The target was a four-carbon acid sugar kinase family protein from Hyphomicrobiales.

Target sequence: MTLRLALIADDLTGALDTAVPFAMAGLETVVALDVDHLHKAIASGAEVVAVATESRAVGAETAARIVRRAAKLFRPHAPGMVFKKVDSRLKGNVGAESAAIAEVFGLSQALVSPAVPDQGRFVVSGSVTGRGVAEPIAVSPVFEGSGLAVTVEDAADDSDLDRIAGRIGLTHGRLLVGARGLGAALARQWRKTDRPAAFRPSRASLLAIGSRDPITAAQVERLRRLRPEVMIADAPAGRVPSSKTGFLPAVLRCCGEMTEDPADVAERFAKGVRRWLDDRGAETLLASGGDTALSILRGFGVGWVRPGGEVAAGMPWMTVTLPLGKNLCVVVKSGGFGNDDVLAALLPAPALRALGG

Starting minibinder: GEQEVLEDLAEGLKNFLASFEELADSDDPEDRAFLRQFAGSIDDLANFLIAFLAERGSTLEAFFDRFGFSEEQRQLQRDAKEVAEANR

Predicted complex (target, then binder):
Amino acid sequence: MTLRLALIADDLTGALDTAVPFAMAGLETVVALDVDHLHKAIASGAEVVAVATESRAVGAETAARIVRRAAKLFRPHAPGMVFKKVDSRLKGNVGAESAAIAEVFGLSQALVSPAVPDQGRFVVSGSVTGRGVAEPIAVSPVFEGSGLAVTVEDAADDSDLDRIAGRIGLTHGRLLVGARGLGAALARQWRKTDRPAAFRPSRASLLAIGSRDPITAAQVERLRRLRPEVMIADAPAGRVPSSKTGFLPAVLRCCGEMTEDPADVAERFAKGVRRWLDDRGAETLLASGGDTALSILRGFGVGWVRPGGEVAAGMPWMTVTLPLGKNLCVVVKSGGFGNDDVLAALLPAPALRALGG
Amino acid sequence: GEQEVLEDLAEGLKNFLASFEELADSDDPEDRAFLRQFAGSIDDLANFLIAFLAERGSTLEAFFDRFGFSEEQRQLQRDAKEVAEANR
């Protein structure tokens, strides 16, 4: 089996966000949760392999080292294309990571377009503009010192990205650098199916809310009003109730004073969530935040996942096999994504209108 | 339709009541805090049902009869209400 795409992202949500379009297009797609598990993900024989390097918040030298290790694991498999997933506002160690990848693959050129037009983020005259961008962010300077000859491609909409992706198929030997927009355009080029797998709501669902994001908090309150039979249990400072008594569907909500080390709170929360998943036969986990999802999955020893699609824009779902062969559907919700009712979409609907009037 | 909504609410209430009963038997202080959350949830759900049923010319007692709530389950609901009120 030939590896068509090696996709390197600096965090889990970026890896999932950009890999999901390929899975929805019908390509065999997997995501390695870290570089240590990338070898196993490649051995799955998937056409598209993504890795989350966890390198956004570290220094540039460390980021380059991590990413170089990932690239070296990909290289013997001769991927048809190599894609560096970047944040659409170019946060992180974009230049250093791109340079490290290019060095391993012997590439001297990069094609760059971080536009995500369906999220209001564009590239105009070589700069990132749009929603959440107070002043245009020039793209080319990010790559100064990288040794790469960079071509920045403007994109104001998905049609522009489709044209860019069409040209990529005619030109080999360049590092691709982009966000979800360019990834989705490439996936549309390679599409094998019009019928992606559907997400199946389940009453055996656990919603793990590790984030204090106000939009997610409001979505939880909306869920409480729409589905008063759903249990909501508070986990102050990540302390999930240890009782085996609770039932599914349930929300576990991290709360309380923020006086403890955030890393310790997150690990404690993840441990409690894993206990609840084990004790109650959960079929679906929603994790609010990629860091929460990663912490939960790592503790089960899960090193890679198979994305299936999205519950809603920005909410990818994937399947994993847990220890003892049990399957779990995992949904990752980033920050403020989803409408007010999005959490209810994880549950089978009761008869509509009786509750909403 | 409406029958399916009421079935889901009845199942939910029975689950809450079973959990409340289990936690009430525990000596663990953490279970006591969790018990109070369950009591509040039971009371909220019961109050939602009272309002929902009243708009339809019905009562919580008729709902309990319709969905087969035992006298023990009805007592647990009253007990949970008392805990919720004391916690207020």
């Amino acid at each position: 089996m030939t590896l068509r795409l090696a996709l390197i992202a600096d965090d889990l949500t970026g890896a999932l966000d950009t890999a999901v379009p390929f899975a929805m297009a019908g390509l065999e797609t997997v995501v390695a949760l870290d570089v240590d598990h990338l070898h196993k993900a490649i051995a799955s024989g998937a056409e598209v392999v993504a890795v989350a390097t966890e390198s956004r918040a570290v220094g540039a030298e460390t980021a380059a080292r991590i990413v170089r290790r990932a690239a070296k694991l990909f290289r013997p498999h001769a991927p048809g294309m190599v894609f560096k997933k970047v944040d659409s506002r170019l946060k992180g160690n974009v230049g250093a990571e791109s340079a490290a990848i290019a060095e391993v693959f012997g590439l001297s050129q990069a094609l760059v377009s971080p536009a995500v037009p369906d999220q209001g983020r564009f590239v105009v005259s070589g700069s990132v503009t749009g929603r959440g961008v107070a002043e245009p962010i020039a793209v080319s300077p990010v790559f100064e010192g990288s040794g790469l000859a960079v071509t920045v491609e403007d994109a104001a909409d998905d049609s522009d990205l489709d044209r860019i992706a069409g040209r990529i198929g005619l030109t080999h030997g360049r590092l691709l650098v982009g966000a979800r927009g360019l990834g989705a355009a490439l996936a549309r080029q390679w599409r094998k199916t019009d019928r992606p797998a559907a997400f199946r709501p389940s009453r055996a669902s656990l919603l793990a809310i590790g984030s204090r994001d106000p939009i997610t908090a409001a979505q939880v309150e909306r869920l409480r009003r729409l589905r008063p039979e759903v249990m909501i249990a508070d986990a102050p400072a990540g302390r999930v109730p240890s009782s085996k008594t609770g039932f599914l569907p349930a929300v576990l909500r991290c709360c309380g004073e923020m006086t403890e080390d955030p890393a310790d709170v997150a690990e404690r929360f993840a441990k409690g969530v894993r206990r609840w998943l084990d004790d109650r036969g959960a079929e679906t986990l929603l994790a609010s935040g990629g860091d929460t999802a990663l912490s939960i999955l790592r503790g089960f020893g899960v090193g890679w996942v198979r994305p299936g699609g999205e519950v809603a824009a920005g909410m990818p779902w994937m399947t994993v096999t847990l220890p003892l062969g049990k399957n779990l559907c995992v949904v990752v919700k980033s920050g403020g994504f989803g409408n007010d009712d999005v959490l209810a979409a994880l549950l089978p609907a009761p008869a509509l209108r009786a509750l909403g009037g | 339709g409406e029958q399916e909504v009421l079935e889901d609410l009845a199942e939910g209430l029975k689950n809450f009541l079973a959990s409340f009963e289990e936690l009430a038997d525990s000596d663990d202080p953490e279970d006591r805090a969790f018990l109070r959350q369950f009591a509040g949830s039971i009371d909220d759900l019961a109050n939602f049902l009272i309002a929902f049923l009243a708009e339809r010319g019905s009562t919580l007692e008729a709902f309990f009869d319709r969905f087969g709530f035992s006298e023990e389950q009805r007592q647990l609901q009253r007990d949970a209400k008392e805990v919720a009120e004391a916690n207020r």

Nobody measured binding here, so every structure and outcome you will see is a computed prediction.

## Round 1: S41→N

Let's begin on the binder's second helix, with S41→N. The serine had no consistent contact with the target. This substitution was predicted to be highly beneficial, and it entered the working design. N41 hydrogen-bonded to the backbone of target I232, probably because the longer amide spanned a gap that serine could not. Elsewhere, binder D31 gained a hydrogen bond to target S243, while binder S19 lost one to target T245.

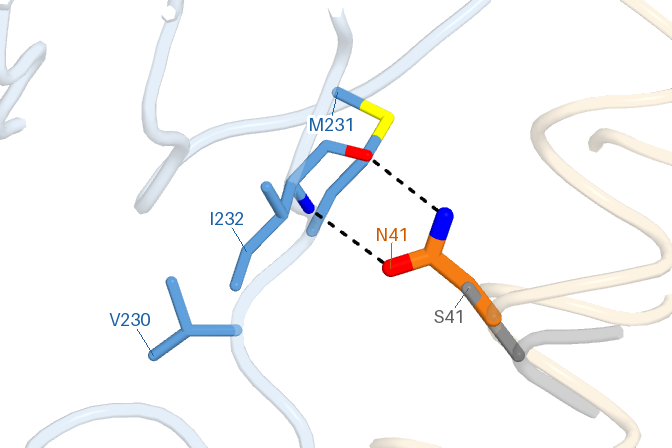
S41→N, with the old side chain in gray, the new one in orange, and target V230, M231 and I232 in blue. Dashes in these pictures mark polar contacts in a single prediction; only those that persist from model to model count as bonds in the text.

## Round 2: E22→P

On the first helix, E22→P replaced a glutamate that rested against target T245 and hydrogen-bonded to it. The modelled interaction got much weaker. Proline only grazed T245, and binder L9 and N15 lost their contacts with target P228 and F247. Losing the hydrogen bond may have loosened this helix's hold.

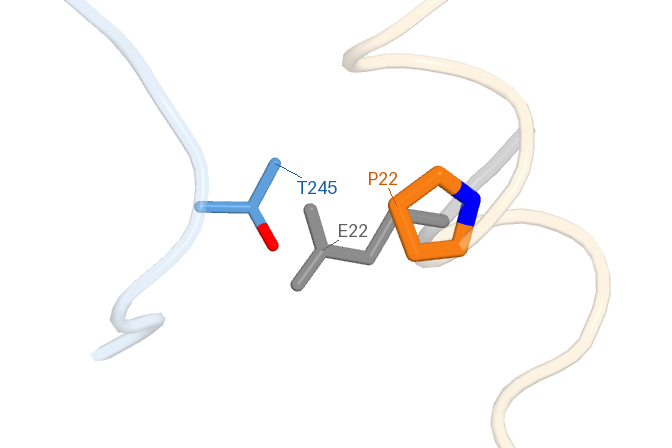
E22→P beside target T245.

## Round 3: Q37→N

Next, Q37→N shortened a side chain that lay against target A233 and D234 and hydrogen-bonded to the D234 backbone. The result was a far poorer predicted binder. Notice that asparagine kept the hydrogen bond but lost the packing. Glutamine's extra methylene apparently let it do both.

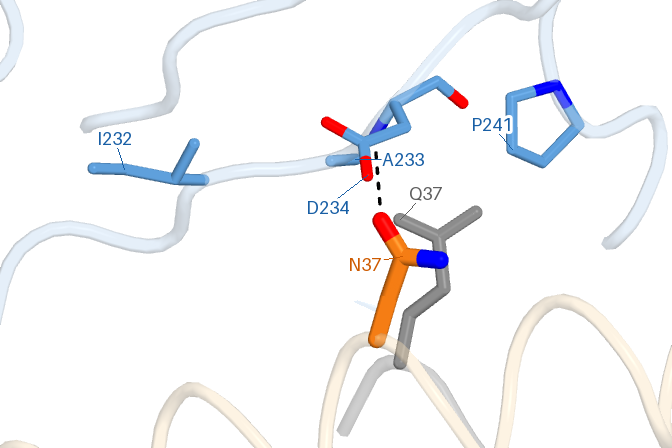
Q37→N near target A233 and D234.

## Round 4: F16→E

Binder F16 sat against target E229, M231 and F247, and here it became glutamate. The substitution was expected to hurt badly. Of those partners, E16 kept only M231, and the binder shifted on the target. A negative charge was probably a poor match for two hydrophobic residues and another acid.

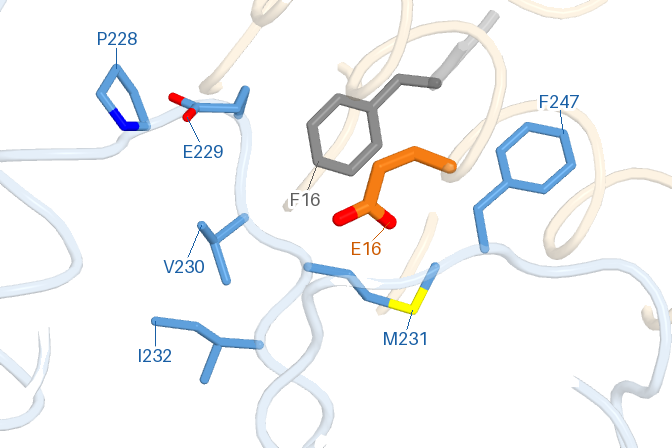
F16→E among target E229, M231 and F247.

## Round 5: F34→V

What about F34→V? The phenylalanine touched target P241, S243 and W276. Valine was predicted to be strongly deleterious. The binder could no longer be placed reliably, so we have no new contacts to inspect, but a small branched side chain presumably could not fill the ring's space.

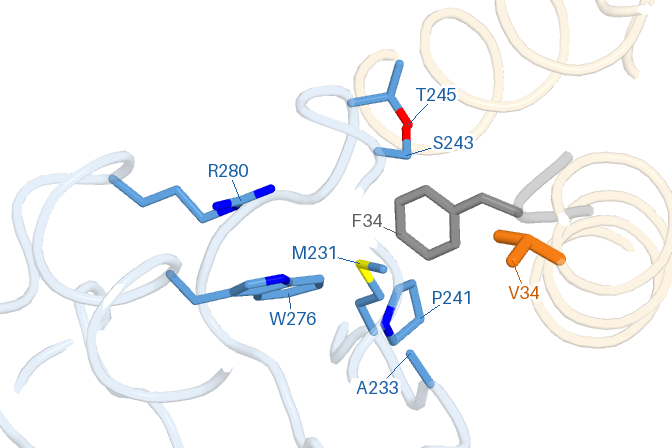
F34→V with target P241, S243 and W276.

## Round 6: E22→Y, D31→N, D44→L and L45→F

These four substitutions came together. Binder E22 and D31 had hydrogen-bonded to target T245 and S243, respectively, while binder D44 formed a salt bridge with target R224 and binder L45 touched target P228. The combination made a much poorer predicted binder. Its placement was too uncertain to interpret, and we cannot blame any one substitution.

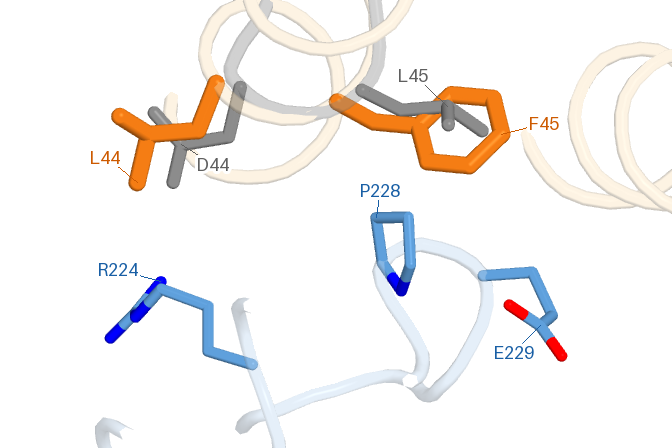
L45→F and D44→L, laid onto the earlier design's pose, near target R224, P228 and E229.

## Round 7: D44→Y

Now take D44→Y alone, which replaced the aspartate paired with target R224. The modelled interaction got much stronger, and Y44 joined N41 in the working design. Tyrosine lay against both R224 and P228 of the target. Its broad ring could cover arginine and proline surfaces, which was plausibly worth more than a salt bridge competing with water.

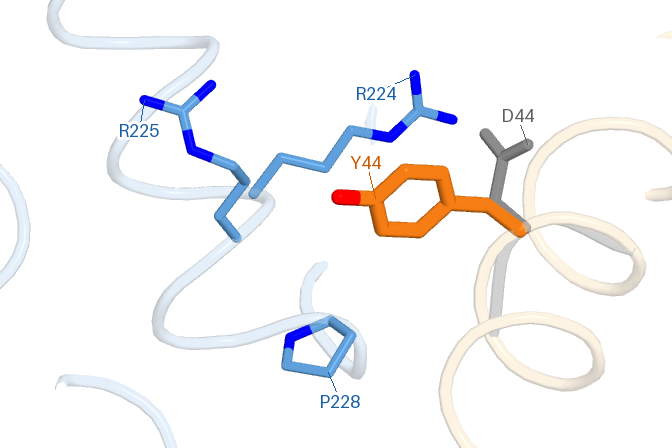
D44→Y beside target R224, R225 and P228.

## Round 8: L9→V

Back on the first helix, L9→V trimmed a leucine that contacted target P228. This was expected to hurt. Valine made no lasting contact, and binder V5 also came away from target L355. The shorter side chain probably just lacked the reach.

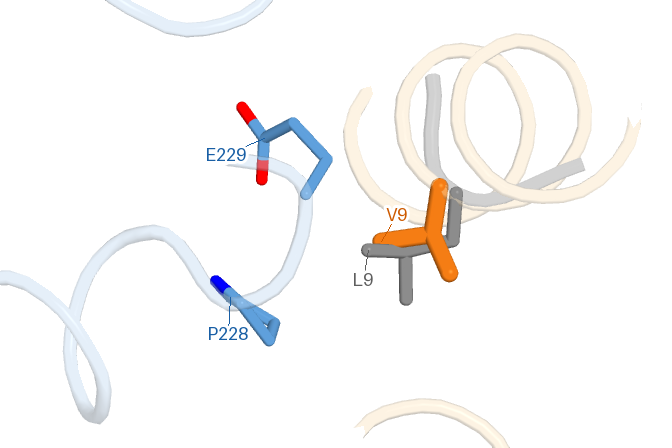
L9→V near target P228 and E229.

## Round 9: S19→N, E30→D, F34→W and F38→V

Here again, four positions changed at once. Binder S19 had brushed target T245, G246 and F247, and binder E30 had grazed target S242. Of the binder's two rings, F34 touched target M231, P241, S243 and W276, and F38 touched target M231 and G246. The set was predicted to be beneficial, and all four were carried forward.

On the binder, N19 remained peripheral and D30 had no regular partner. W34 met target M231, A233, P241 and W276, while V38 kept only M231. Binder V5 gained target P350, and binder A18 took over from F16 against target F247, although binder L23 and D31 lost their contacts. The interface may have settled into a better fit, but no single substitution could claim the credit.

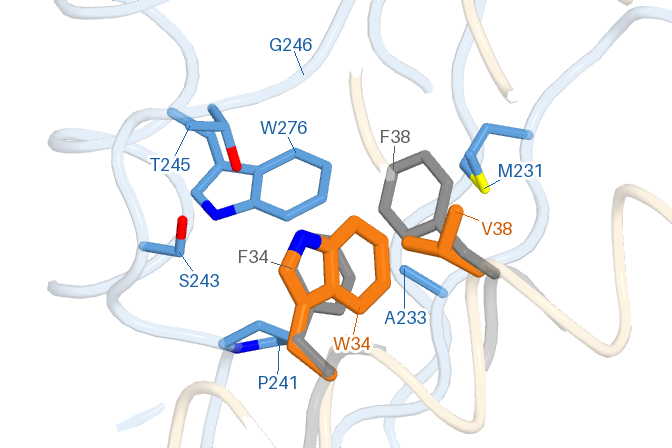
F34→W and F38→V with target M231, A233, P241, G246 and W276.

## Round 10: L45→H

L45→H put a more polar side chain where leucine met target P228. The modelled interaction got weaker. Histidine still touched P228, but binder L9 lost that proline, binder V5 lost target P350, and binder D8 lost its salt bridge to target R203. Contacts gained by binder F16, L23 and D30 evidently did not compensate. Histidine may have fitted the proline less comfortably and disturbed its neighbors.

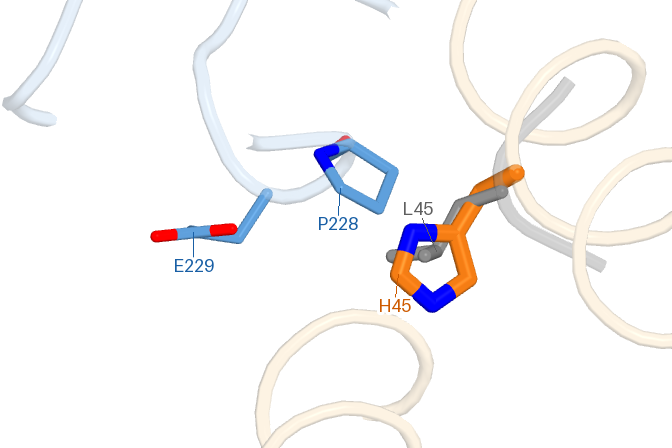
L45→H beside target P228 and E229.

## Round 11: Q37→E

With Q37→E, the size stayed similar and the charge changed. Glutamine had leaned on target D234 and hydrogen-bonded to its backbone. The substitution was predicted to be severely deleterious. Both contacts disappeared, leaving E37 close to the target's negatively charged D234. The likely cost was twofold: charge repulsion, and the loss of the amide's hydrogen-bond donor.

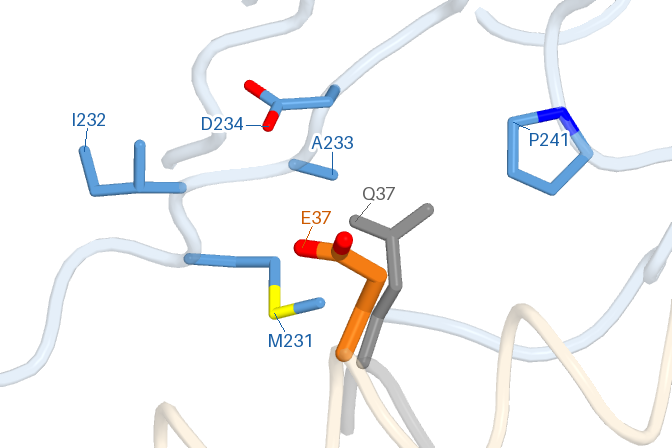
Q37→E near target A233 and D234.

## Round 12: E22→P

E22→P came up again, now in a working design where the glutamate touched target T245 without a hydrogen bond. This time it was predicted to be neutral, and E22 stayed. Proline made no persistent contact. Compared with round 2, there was perhaps less to lose, a reminder that a substitution's effect depends on the design around it.

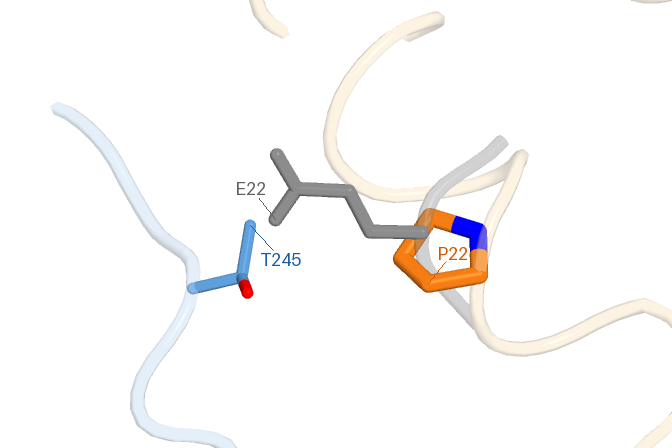
E22→P with target T245.

## Round 13: F16→R

F16→R replaced a ring that by now rested on target E229, V230 and M231. The variant was a poorer predicted binder. Arginine hydrogen-bonded to the E229 backbone but gave up the packing, and binder V5 and L9 lost contacts too. Together with round 4, this suggested that the position suited a hydrophobic ring better than either charge.

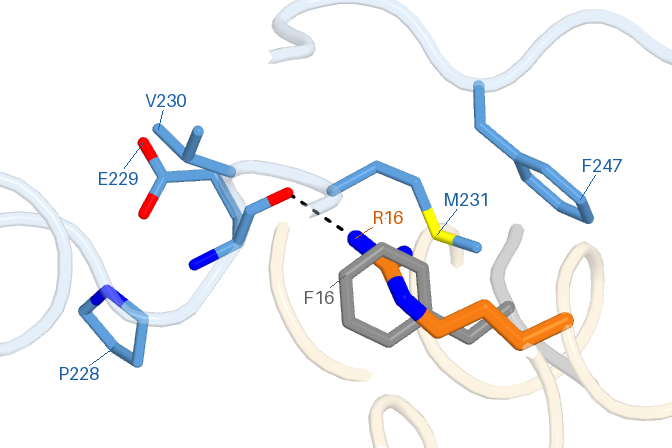
F16→R among target E229, V230 and M231.

## Round 14: V5→M

Near the binder's N-terminus, V5→M lengthened a residue touching target P350 and L352. The modelled interaction was essentially unchanged, so valine remained. Methionine kept only P350, and its extra length seemed to offer nothing useful.

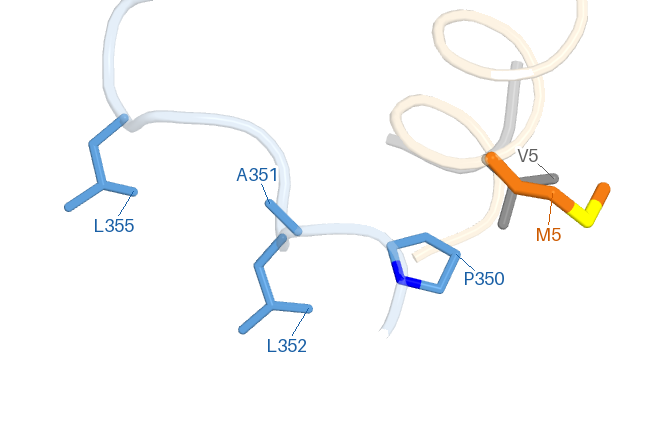
V5→M near target P350, A351, L352 and L355.

## Round 15: W34→F

W34→F restored the original residue where tryptophan contacted target M231, A233, P241 and W276. It was expected neither to help nor to hurt, and the working design kept W34. Phenylalanine touched target P241, S243 and W276, while binder Q37 picked up target A233. Either ring apparently sufficed, so tryptophan alone was unlikely to explain the gain in round 9.

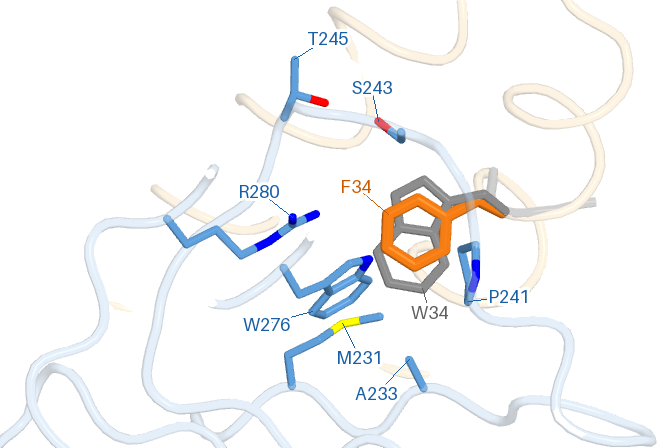
W34→F with target M231, A233, P241, S243 and W276.

## What this target favored

The best design overall emerged in round 9 and was a far better predicted binder than the start. It carried S19→N, E30→D, F34→W, F38→V, S41→N and D44→Y.

Its sequence: GEQEVLEDLAEGLKNFLANFEELADSDDPDDRAWLRQVAGNIDYLANFLIAFLAERGSTLEAFFDRFGFSEEQRQLQRDAKEVAEANR

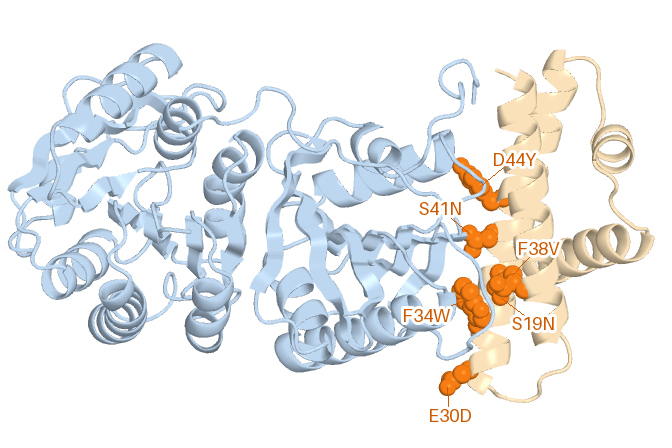
The whole final complex, with the target in pale blue, the binder in pale orange, and side chains that differ from the start as orange spheres.

So what should you take away? The predictions favored binder amides that reached the backbone of a target strand: N41 to I232, and Q37 to D234. Around these they favored aromatic rings, with binder F16 against target E229 through M231, F or W at binder position 34 against target P241 and W276, and binder Y44 across target R224 and P228. Binder L9 and L45 completed the hydrophobic cover on that proline.

They disfavored a shorter or acidic side chain at binder position 37, either charge at 16, valine at 9 or 34, and histidine at 45. Position 5 accepted methionine, while proline at 22 was tolerated only in the design where the glutamate's hydrogen bond was already absent.